Client: The target is a DoxX family protein from Mycobacteriaceae: MPKQNSRAATIAGLALAGAGLAHFAVPQLFEGVTKQAFPDNTRQHVYIDGGIETAVGLGLAAQQTRKLAFIGLIGYLLYLTGNAVRNR

The starting antibody Fv, with heavy (HC) and light (LC) chains each numbered sequentially, is: VH: EVQLVESGGGLVKPGGSLRLSCAASGYTSSFYFIHWVRQAPGKGLEWIGYILPSLDFTHYNEKFKTRFTISVDKAKNSAYLQMNSLRAEDTAVYYCTRDTETNMALAYWGQGTLVTVSS VL: DIQMTQSPSSLSASVGDRVTITCRASEDIDNELAWYQQKPGKVPKLLIYDASNLQTGVPSRFSGTGSGTDYTLTISSLQPEDVATYFCQQYDLFTSTFGQGTKLEIK

Predicted starting complex, target first:
């Protein structure tokens, strides 16, 4: 087995990408949480969030895209937080 | 041409406060972080923190987190370093810097502004 | 947080010598390392990013190698204008730490 890098960002990125893909495989697991930010069209937002998390996760896993993906993650978290606050 | 110009340095007494400014030309909100780095006379470089201006996101070296605050005024294309509770060991040249599109290597440096903390 | 240790703290070498400066991280930094040159009285200048990539406009006698925790800056043939202090910087996990610096002088 080749030695793995210290890979906190890579491991976190792959874990996020896995969570993102799970939105498409078992969307019902994410509807309760997603509804707090997106009470209308919740299933569509489960899929949108899944797509974003998959893309950001894969971007974090690779060094050359890691900074852009980090910026995307910050923007995504602000998007989620803003919608959650707006729909309280 | 990318230019970074620091200002606001000067002499301040211990316990005082000072706000440094960094005027950036070619400032973009999408891909570049503005960092603050300091260098005490005859000493090495010390990273203070950064701001992503487009999203107003900051991150700090833990050493400075309680006393220093980074902010931005996008209308002026300027970043700021607010320094409070200053001590003699904060005497340094303070630089603002910009990283690159793809990493946090510091490709662009201002000329620095000297802060002296002395009785 | 990640500590960066440079070796040596200072060195003297002759024009034409091969010079190496090393930087050790306290943990694996995934090649997220830059090298800087600071000539006396000047601001720092980026030489190398991502461990081995030469910044535009930097002479080809400068090179970077390494991985994991151990990184090396090499000057293949020292020139008089290379008198400076050299710093490494890690930027893993969206944070940053500088090494303490290596002062390079000509004999």
């Amino acid at each position: 087995m080749p030695k793995q890098n210290s890979r906190a960002a890579t491991i976190a990125g792959l874990a996020l990408a896995g969570a993102g893909l799970a939105h498409f495989a078992v969307p019902q697991l994410f509807e309760g949480v997603t509804k707090q930010a997106f009470p209308d069209n919740t299933r569509q937002h489960v899929y949108i969030d899944g797509g974003i998390e998959t893309a950001v996760g894969l971007g974090l896993a690779a060094q050359q895209t890691r900074k852009l993906a980090f910026i995307g993650l910050i923007g995504y978290l602000l998007y989620l937080t803003g919608n959650a606050v707006r729909n309280r | 041409e990318v230019q970074l110009v620091e200002s606001g340095g000067g002499l301040v007494k211990p316990g005082g406060s000072l706000r440094l400014s960094c005027a950036a030309s070619g400032y973009t909100s999408s891909f570049y972080f503005i960092h603050w780095v300091r260098q005490a006379p005859g000493k090495g470089l010390e990273w203070i923190g950064y701001i992503l201006p487009s999203l107003d996101f900051t991150h700090y070296n833990e050493k400075f987190k309680t006393r220093f605050t980074i902010s931005v005024d996008k209308a002026k294309n300027s970043a700021y370093l607010q320094m409070n509770s200053l001590r003699a060991e904060d005497t340094a040249v303070y630089y603002c810097t910009r990283d690159t599109e793809t990493n946090m290597a510091l490709a662009y440096w201002g000329q620095g502004t000297l802060v002296t903390v002395s009785s | 947080d990640i500590q960066m240790t440079q070796s040596p703290s200072s060195l003297s070498a002759s024009v034409g010598d091969r010079v190496t400066i090393t930087c050790r991280a306290s943990e694996d930094i995934d090649n997220e390392l830059a090298w800087y040159q600071q000539k006396p009285g000047k601001v720092p200048k980026l030489l190398i990013y991502d461990a081995s990539n030469l910044q535009t406009g930097v002479p080809s006698r400068f090179s970077g190698t390494g991985s994991g925790t151990d990184y090396t800056l090499t000057i293949s043939s020292l020139q008089p204008e290379d008198v400076a202090t050299y710093f490494c910087q890690q930027y893993d996990l969206f944070t940053s730490t500088f090494g303490q610096g290596t002062k390079l002088e000509i004999k």

Consultant: The structures and binding effects are all computed rather than measured, so they may be mistaken.

Client: If you tried HC D99->Y / LC D28->T / LC D50->T, what would you anticipate for binding?

Consultant: A large predicted decline. In the starting design, our reference, HC D99 forms a salt bridge with target K67, LC D28 rests against target S6 and hydrogen-bonds to its backbone, and LC D50 grazes target Q63. The variant cannot be placed reliably. Losing the charge opposite K67 is a plausible cause, but three replacements share the result.

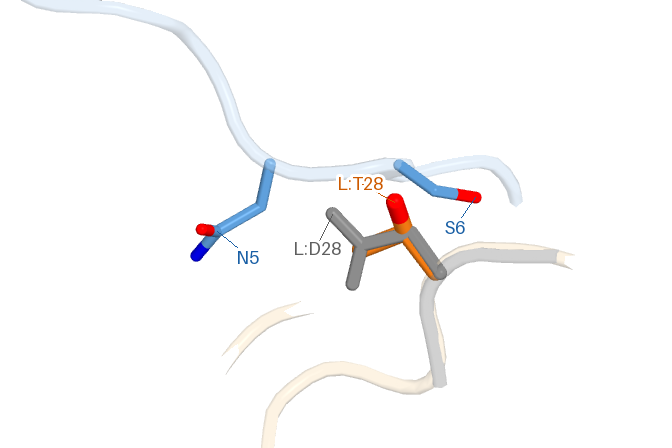
LC D28->T near target N5 and S6, laid onto the reference pose, with the old side chain gray, the new one orange and target residues blue. Only one of the repeated predictions is pictured each time, with dashes for its possible hydrogen bonds; the text goes by what most predictions agree on, which may be fewer bonds.

Client: Any binding benefit from HC F57->G / HC E101->H / LC L93->E?

Consultant: None. It's a major predicted liability, with no dependable binding arrangement. HC F57 lies against target F70 and I74, while HC E101 and LC L93 only brush target K67 and A9, respectively. Glycine leaves no side chain to cover that hydrophobic patch, which may matter, though its effect isn't isolated.

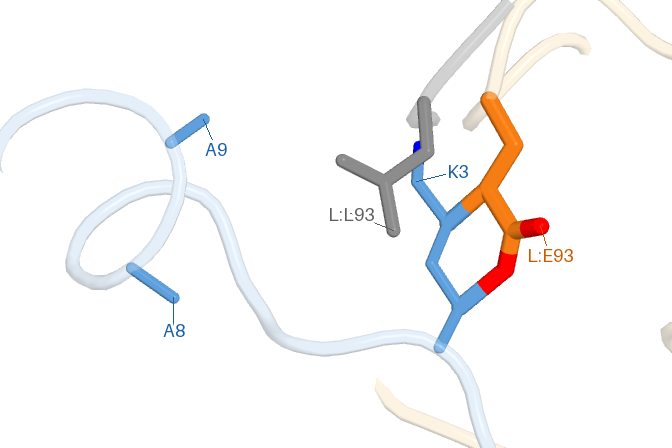
LC L93->E, with target K3, A8 and A9.

Client: Compare LC D30->Y with the reference: which binds more tightly?

Consultant: The variant, by prediction, so it becomes the reference. The aspartate has a hydrogen bond to target N5, a backbone hydrogen bond to Q63 and a salt bridge with R66. Tyrosine gives these up and lies against N5 and S6. Meanwhile LC L93 settles onto target R66 and F70, and LC F94 leaves R66. The broad ring and the repacking apparently outweigh the lost polar bonds.

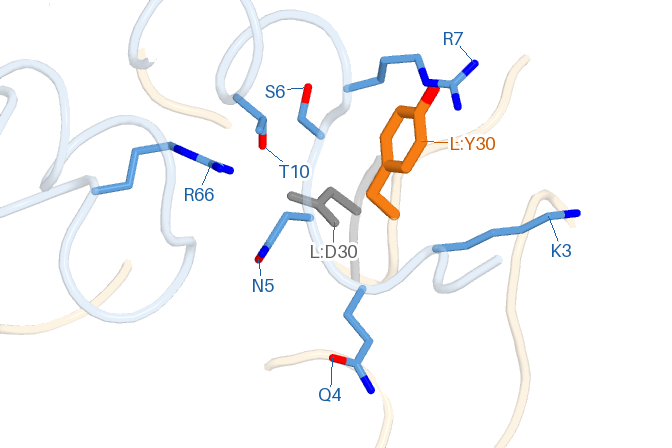
LC D30->Y, with target residues including N5, S6 and R66.

Client: Characterise the effect of HC L55->Y / LC L93->R / LC F94->I.

Consultant: Strongly unfavourable: modelled binding suffers, and no credible docking emerges. In the reference, HC L55 covers target I74 and L78, LC L93 meets R66 and F70, and LC F94 also meets F70. Arginine could be repelled by R66, and the other two reshape hydrophobic contacts, but I can't apportion the loss.

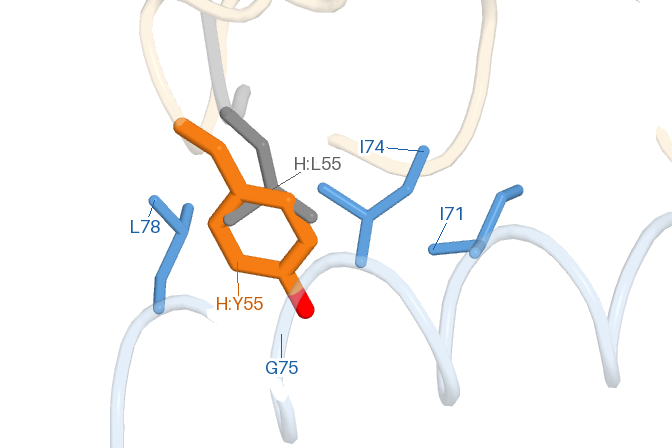
HC L55->Y, with target I71, I74, G75 and L78.

Client: Does HC M104->F strengthen the hold on the target?

Consultant: No, predicted binding gets much weaker. The methionine, in CDR-H3, just reaches target K67, whereas phenylalanine presses against both K67 and F70. However, LC L93 loses R66 and F70, and LC F94 returns to R66. In this setting, the ring may gain its contacts at the expense of the LC's fit.

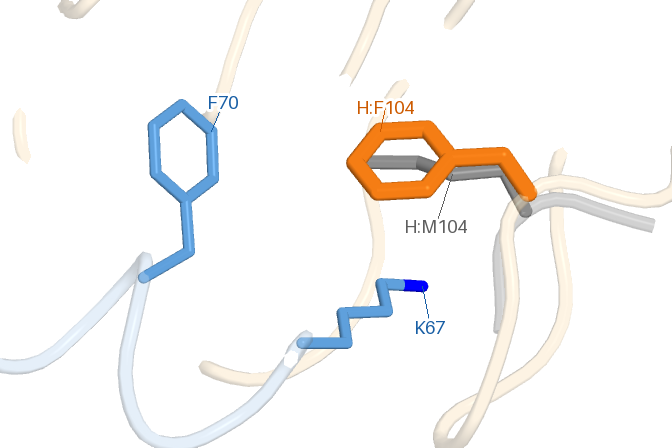
HC M104->F, with target K67 and F70.

Client: Would HC D56->G disrupt binding?

Consultant: Yes, the model has it weakening. Neither residue keeps a steady contact with the target, so any effect is probably indirect, perhaps through a looser CDR-H2 loop. The LC gains contacts with target K3, S6 and Q63, but LC E32 loses its salt bridge with R66, and LC L93 comes off R66 and F70.

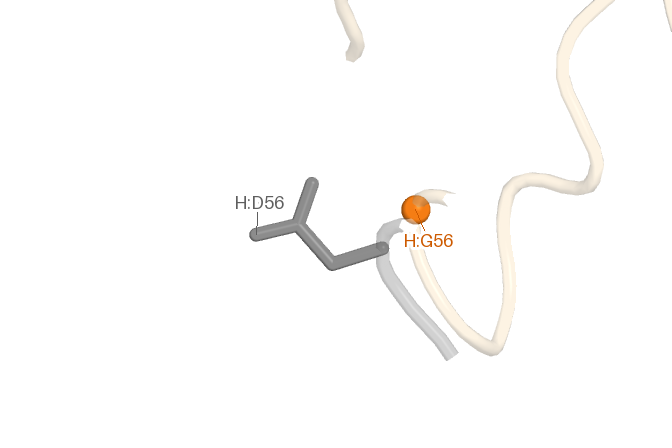
HC D56->G, with no target residue close enough to be drawn.

Client: What would you anticipate from HC Y50->N / HC D99->E / LC D28->G?

Consultant: A steep predicted decline, with the variant's position on the target left uncertain. HC Y50 skims target F70, and LC D28 has no lasting contact in this reference. Glutamate keeps the charge that HC D99 offers target K67, but its extra length might misplace it. The other replacements could equally be responsible.

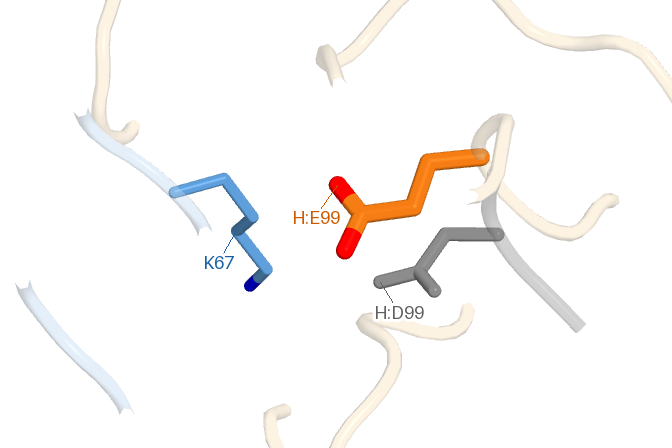
HC D99->E, with target K67.

Client: Any benefit from HC T102->R?

Consultant: None; it's computed to be a serious liability. Threonine and arginine both make only glancing contact with target Q64 and K67. LC L93 again loses R66 and F70, while LC F94 moves against R66 and K67. A bulky positive side chain may be unwelcome beside these basic target residues, though its own contacts explain little.

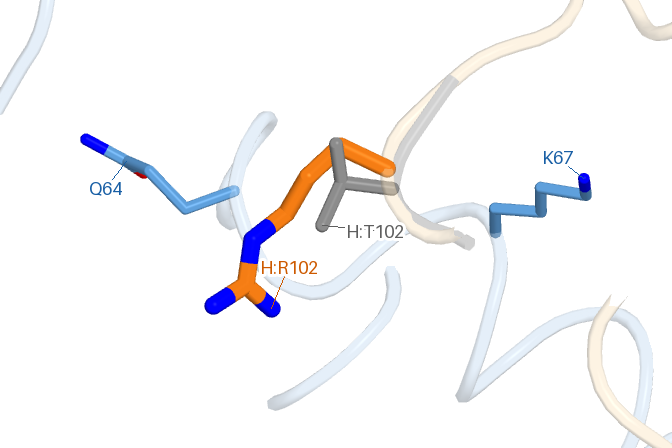
HC T102->R, with target Q64 and K67.

Client: Which binds more tightly, HC F57->T / LC D28->S / LC L93->M or the reference?

Consultant: The reference, by a wide predicted margin. Threonine at HC 57 keeps target I74 but loses F70. Methionine at LC 93 trades R66 and F70 for N5 and A9, and LC 28 stays disengaged. LC D92 picks up target S6 and LC F94 picks up R66 and K67, but I suspect these don't make up for two side chains leaving F70.

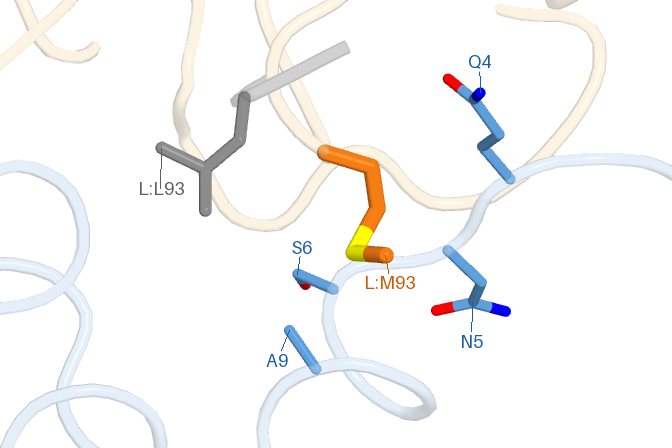
LC L93->M, with target Q4, N5, S6 and A9, and the old binder laid onto the new pose.

Client: How would you characterise HC S30->I / HC E101->L / HC M104->F?

Consultant: Favourable: predicted binding improves, and all three carry forward into the new reference. HC 30 loses its faint touch on target I71. Leucine at HC 101 brushes L68 as well as K67, and phenylalanine at HC 104 rests on K67 without engaging F70. HC H59 gains target M1, while HC F31 loses I71 and its backbone hydrogen bond to K67. Since HC M104->F alone fares badly, its effect seems to depend on its companions.

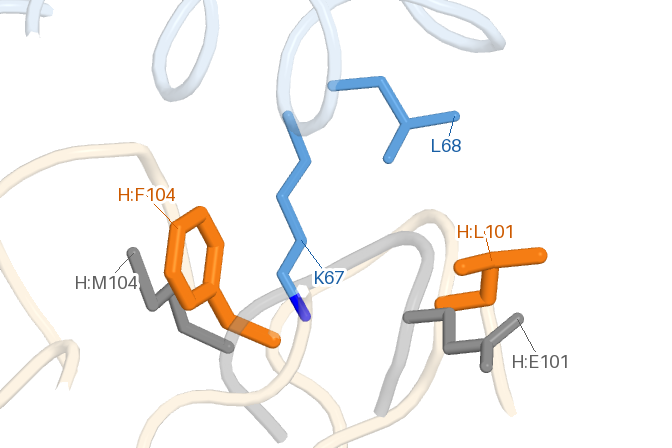
HC E101->L / HC M104->F, with target K67 and L68.

Client: Does LC F94->M strengthen binding?

Consultant: No, it is expected to become far weaker. The phenylalanine, in CDR-L3, spans target Q4 and F70; methionine keeps F70 but exchanges Q4 for R66. Also lost are HC H59's contact with target M1, HC N103's backbone hydrogen bond to K67, and a salt bridge between LC E27 and target K3. The rigid ring may help hold the target's N-terminal stretch in place.

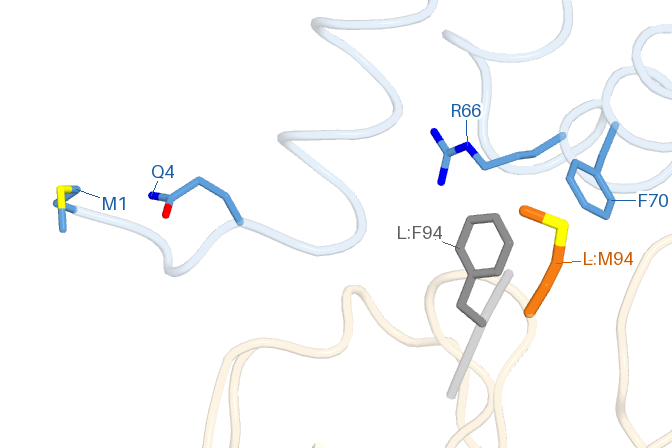
LC F94->M, with target M1, Q4, R66 and F70.

Client: Would HC L101->E disrupt binding?

Consultant: Yes, severely, in the prediction. Restoring glutamate keeps the light touch on target K67, with no salt bridge, and drops L68. HC F104 now reaches target F70, among other gains, but LC L93 loses R66 and the contacts with M1 and K3 go. This isolates leucine as important in this background, perhaps because a nonpolar side chain suits L68 and helps seat CDR-H3.

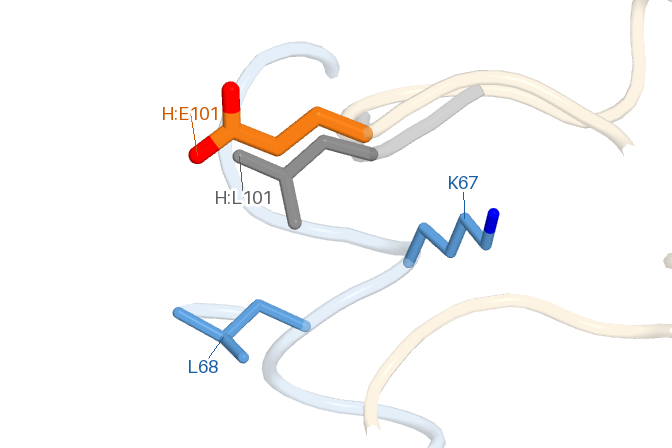
HC L101->E, with target K67 and L68.

Client: If you tried HC D99->W, what would you expect?

Consultant: A sharp drop in predicted binding. The aspartate pairs with target K67, whereas tryptophan is bulky and uncharged, and the variant finds no convincing placement. As a lone replacement, it supports the need for a small acidic side chain here, consistent with the earlier tyrosine and glutamate variants.

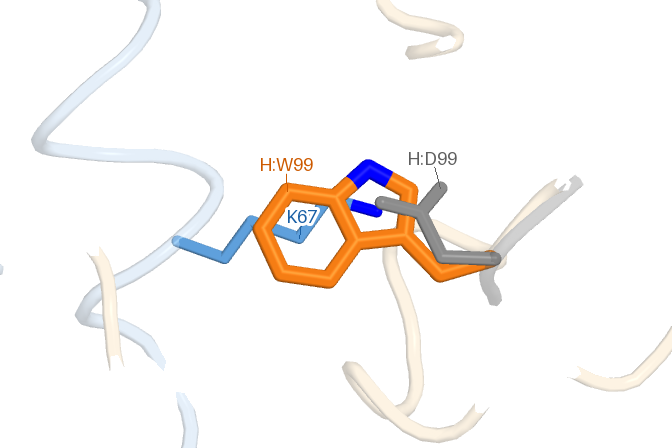
HC D99->W near target K67, laid onto the reference pose.

Client: Is there any benefit from HC I30->S / HC L101->V / HC F104->S?

Consultant: No, the modelled cost is heavy. HC 30 has no stable contact either way, valine grazes target K67 and L68 as leucine does, and serine at HC 104 hardly reaches K67. Small gains at target I71 and N5 come with the loss of M1 and of the LC salt bridges to K3 and R66. The smaller side chains may support CDR-H3 less well, but their effects can't be separated.

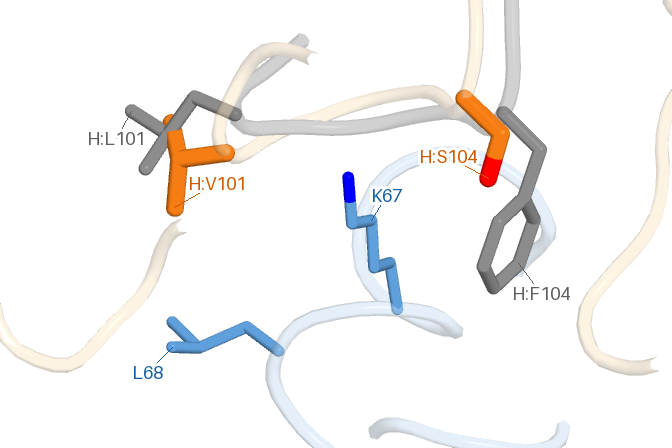
HC L101->V / HC F104->S, with target K67 and L68.

Client: Between LC L93->G and the reference, which binds more tightly?

Consultant: The reference is predicted to. Leucine lies against target R66 and F70, while glycine merely skims N5. LC E32 swaps its R66 salt bridge for hydrogen bonds to target S6 and Q63. HC L55 gains target G75, but HC H59 loses M1 and LC F94 loses Q4. The leucine's bulk probably helps keep this arrangement together.

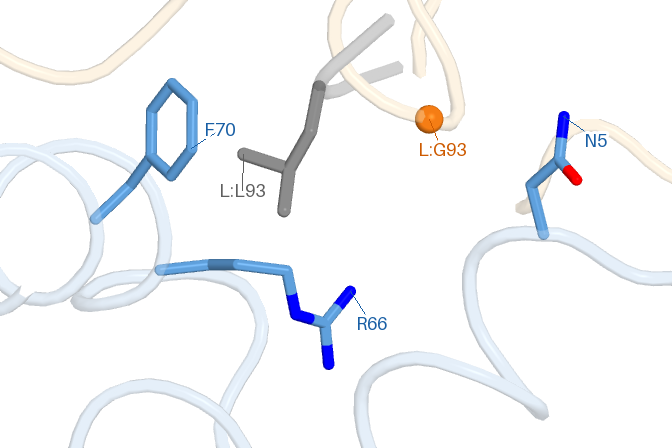
LC L93->G, with target N5, R66 and F70.

Client: Which design comes out best overall?

Consultant: The one carrying HC S30->I / HC E101->L / HC M104->F / LC D30->Y. Its predicted binding is far better than the starting design's, and its interface is modelled with confidence: VH: EVQLVESGGGLVKPGGSLRLSCAASGYTSIFYFIHWVRQAPGKGLEWIGYILPSLDFTHYNEKFKTRFTISVDKAKNSAYLQMNSLRAEDTAVYYCTRDTLTNFALAYWGQGTLVTVSS VL: DIQMTQSPSSLSASVGDRVTITCRASEDIYNELAWYQQKPGKVPKLLIYDASNLQTGVPSRFSGTGSGTDYTLTISSLQPEDVATYFCQQYDLFTSTFGQGTKLEIK

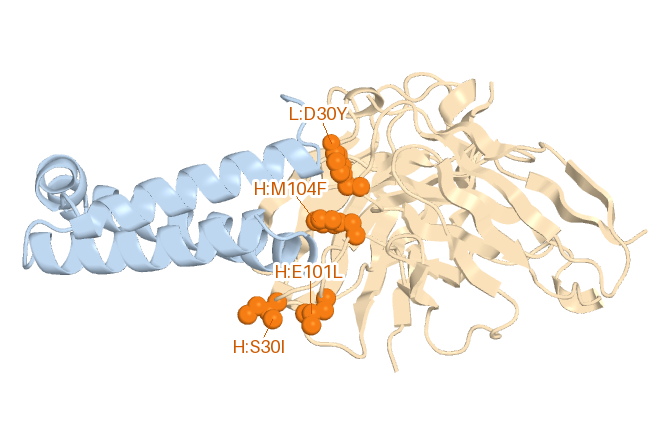
The whole final complex, with the target pale blue, the binder pale orange and side chains that differ from the start as orange spheres.

Client: What does this target want from a binder?

Consultant: The predictions favour hydrophobic cover for its helical face, with well-placed acids beside it. Target L68, F70, I71, I74 and L78 are met by HC F31, F33, L52, L55 and F57, with LC L93 and F94 also on F70. Target K67 takes a salt bridge from HC D99 and hydrogen bonds from the backbone of HC T100 and N103. LC E32 and E27 pair with target R66 and K3, respectively.

They also favour tyrosine at LC 30, against target S6 and R7 in the final model, and leucine at HC 101 in combination with HC I30 and F104. Avoid replacing HC D99, putting arginine at HC 102 or methionine at LC 94, using glycine at HC 56 or LC 93, and introducing HC F104 without HC L101. Be wary, too, of new contacts that pull LC L93 off target R66 and F70, a shift that recurs among the designs predicted to bind more weakly.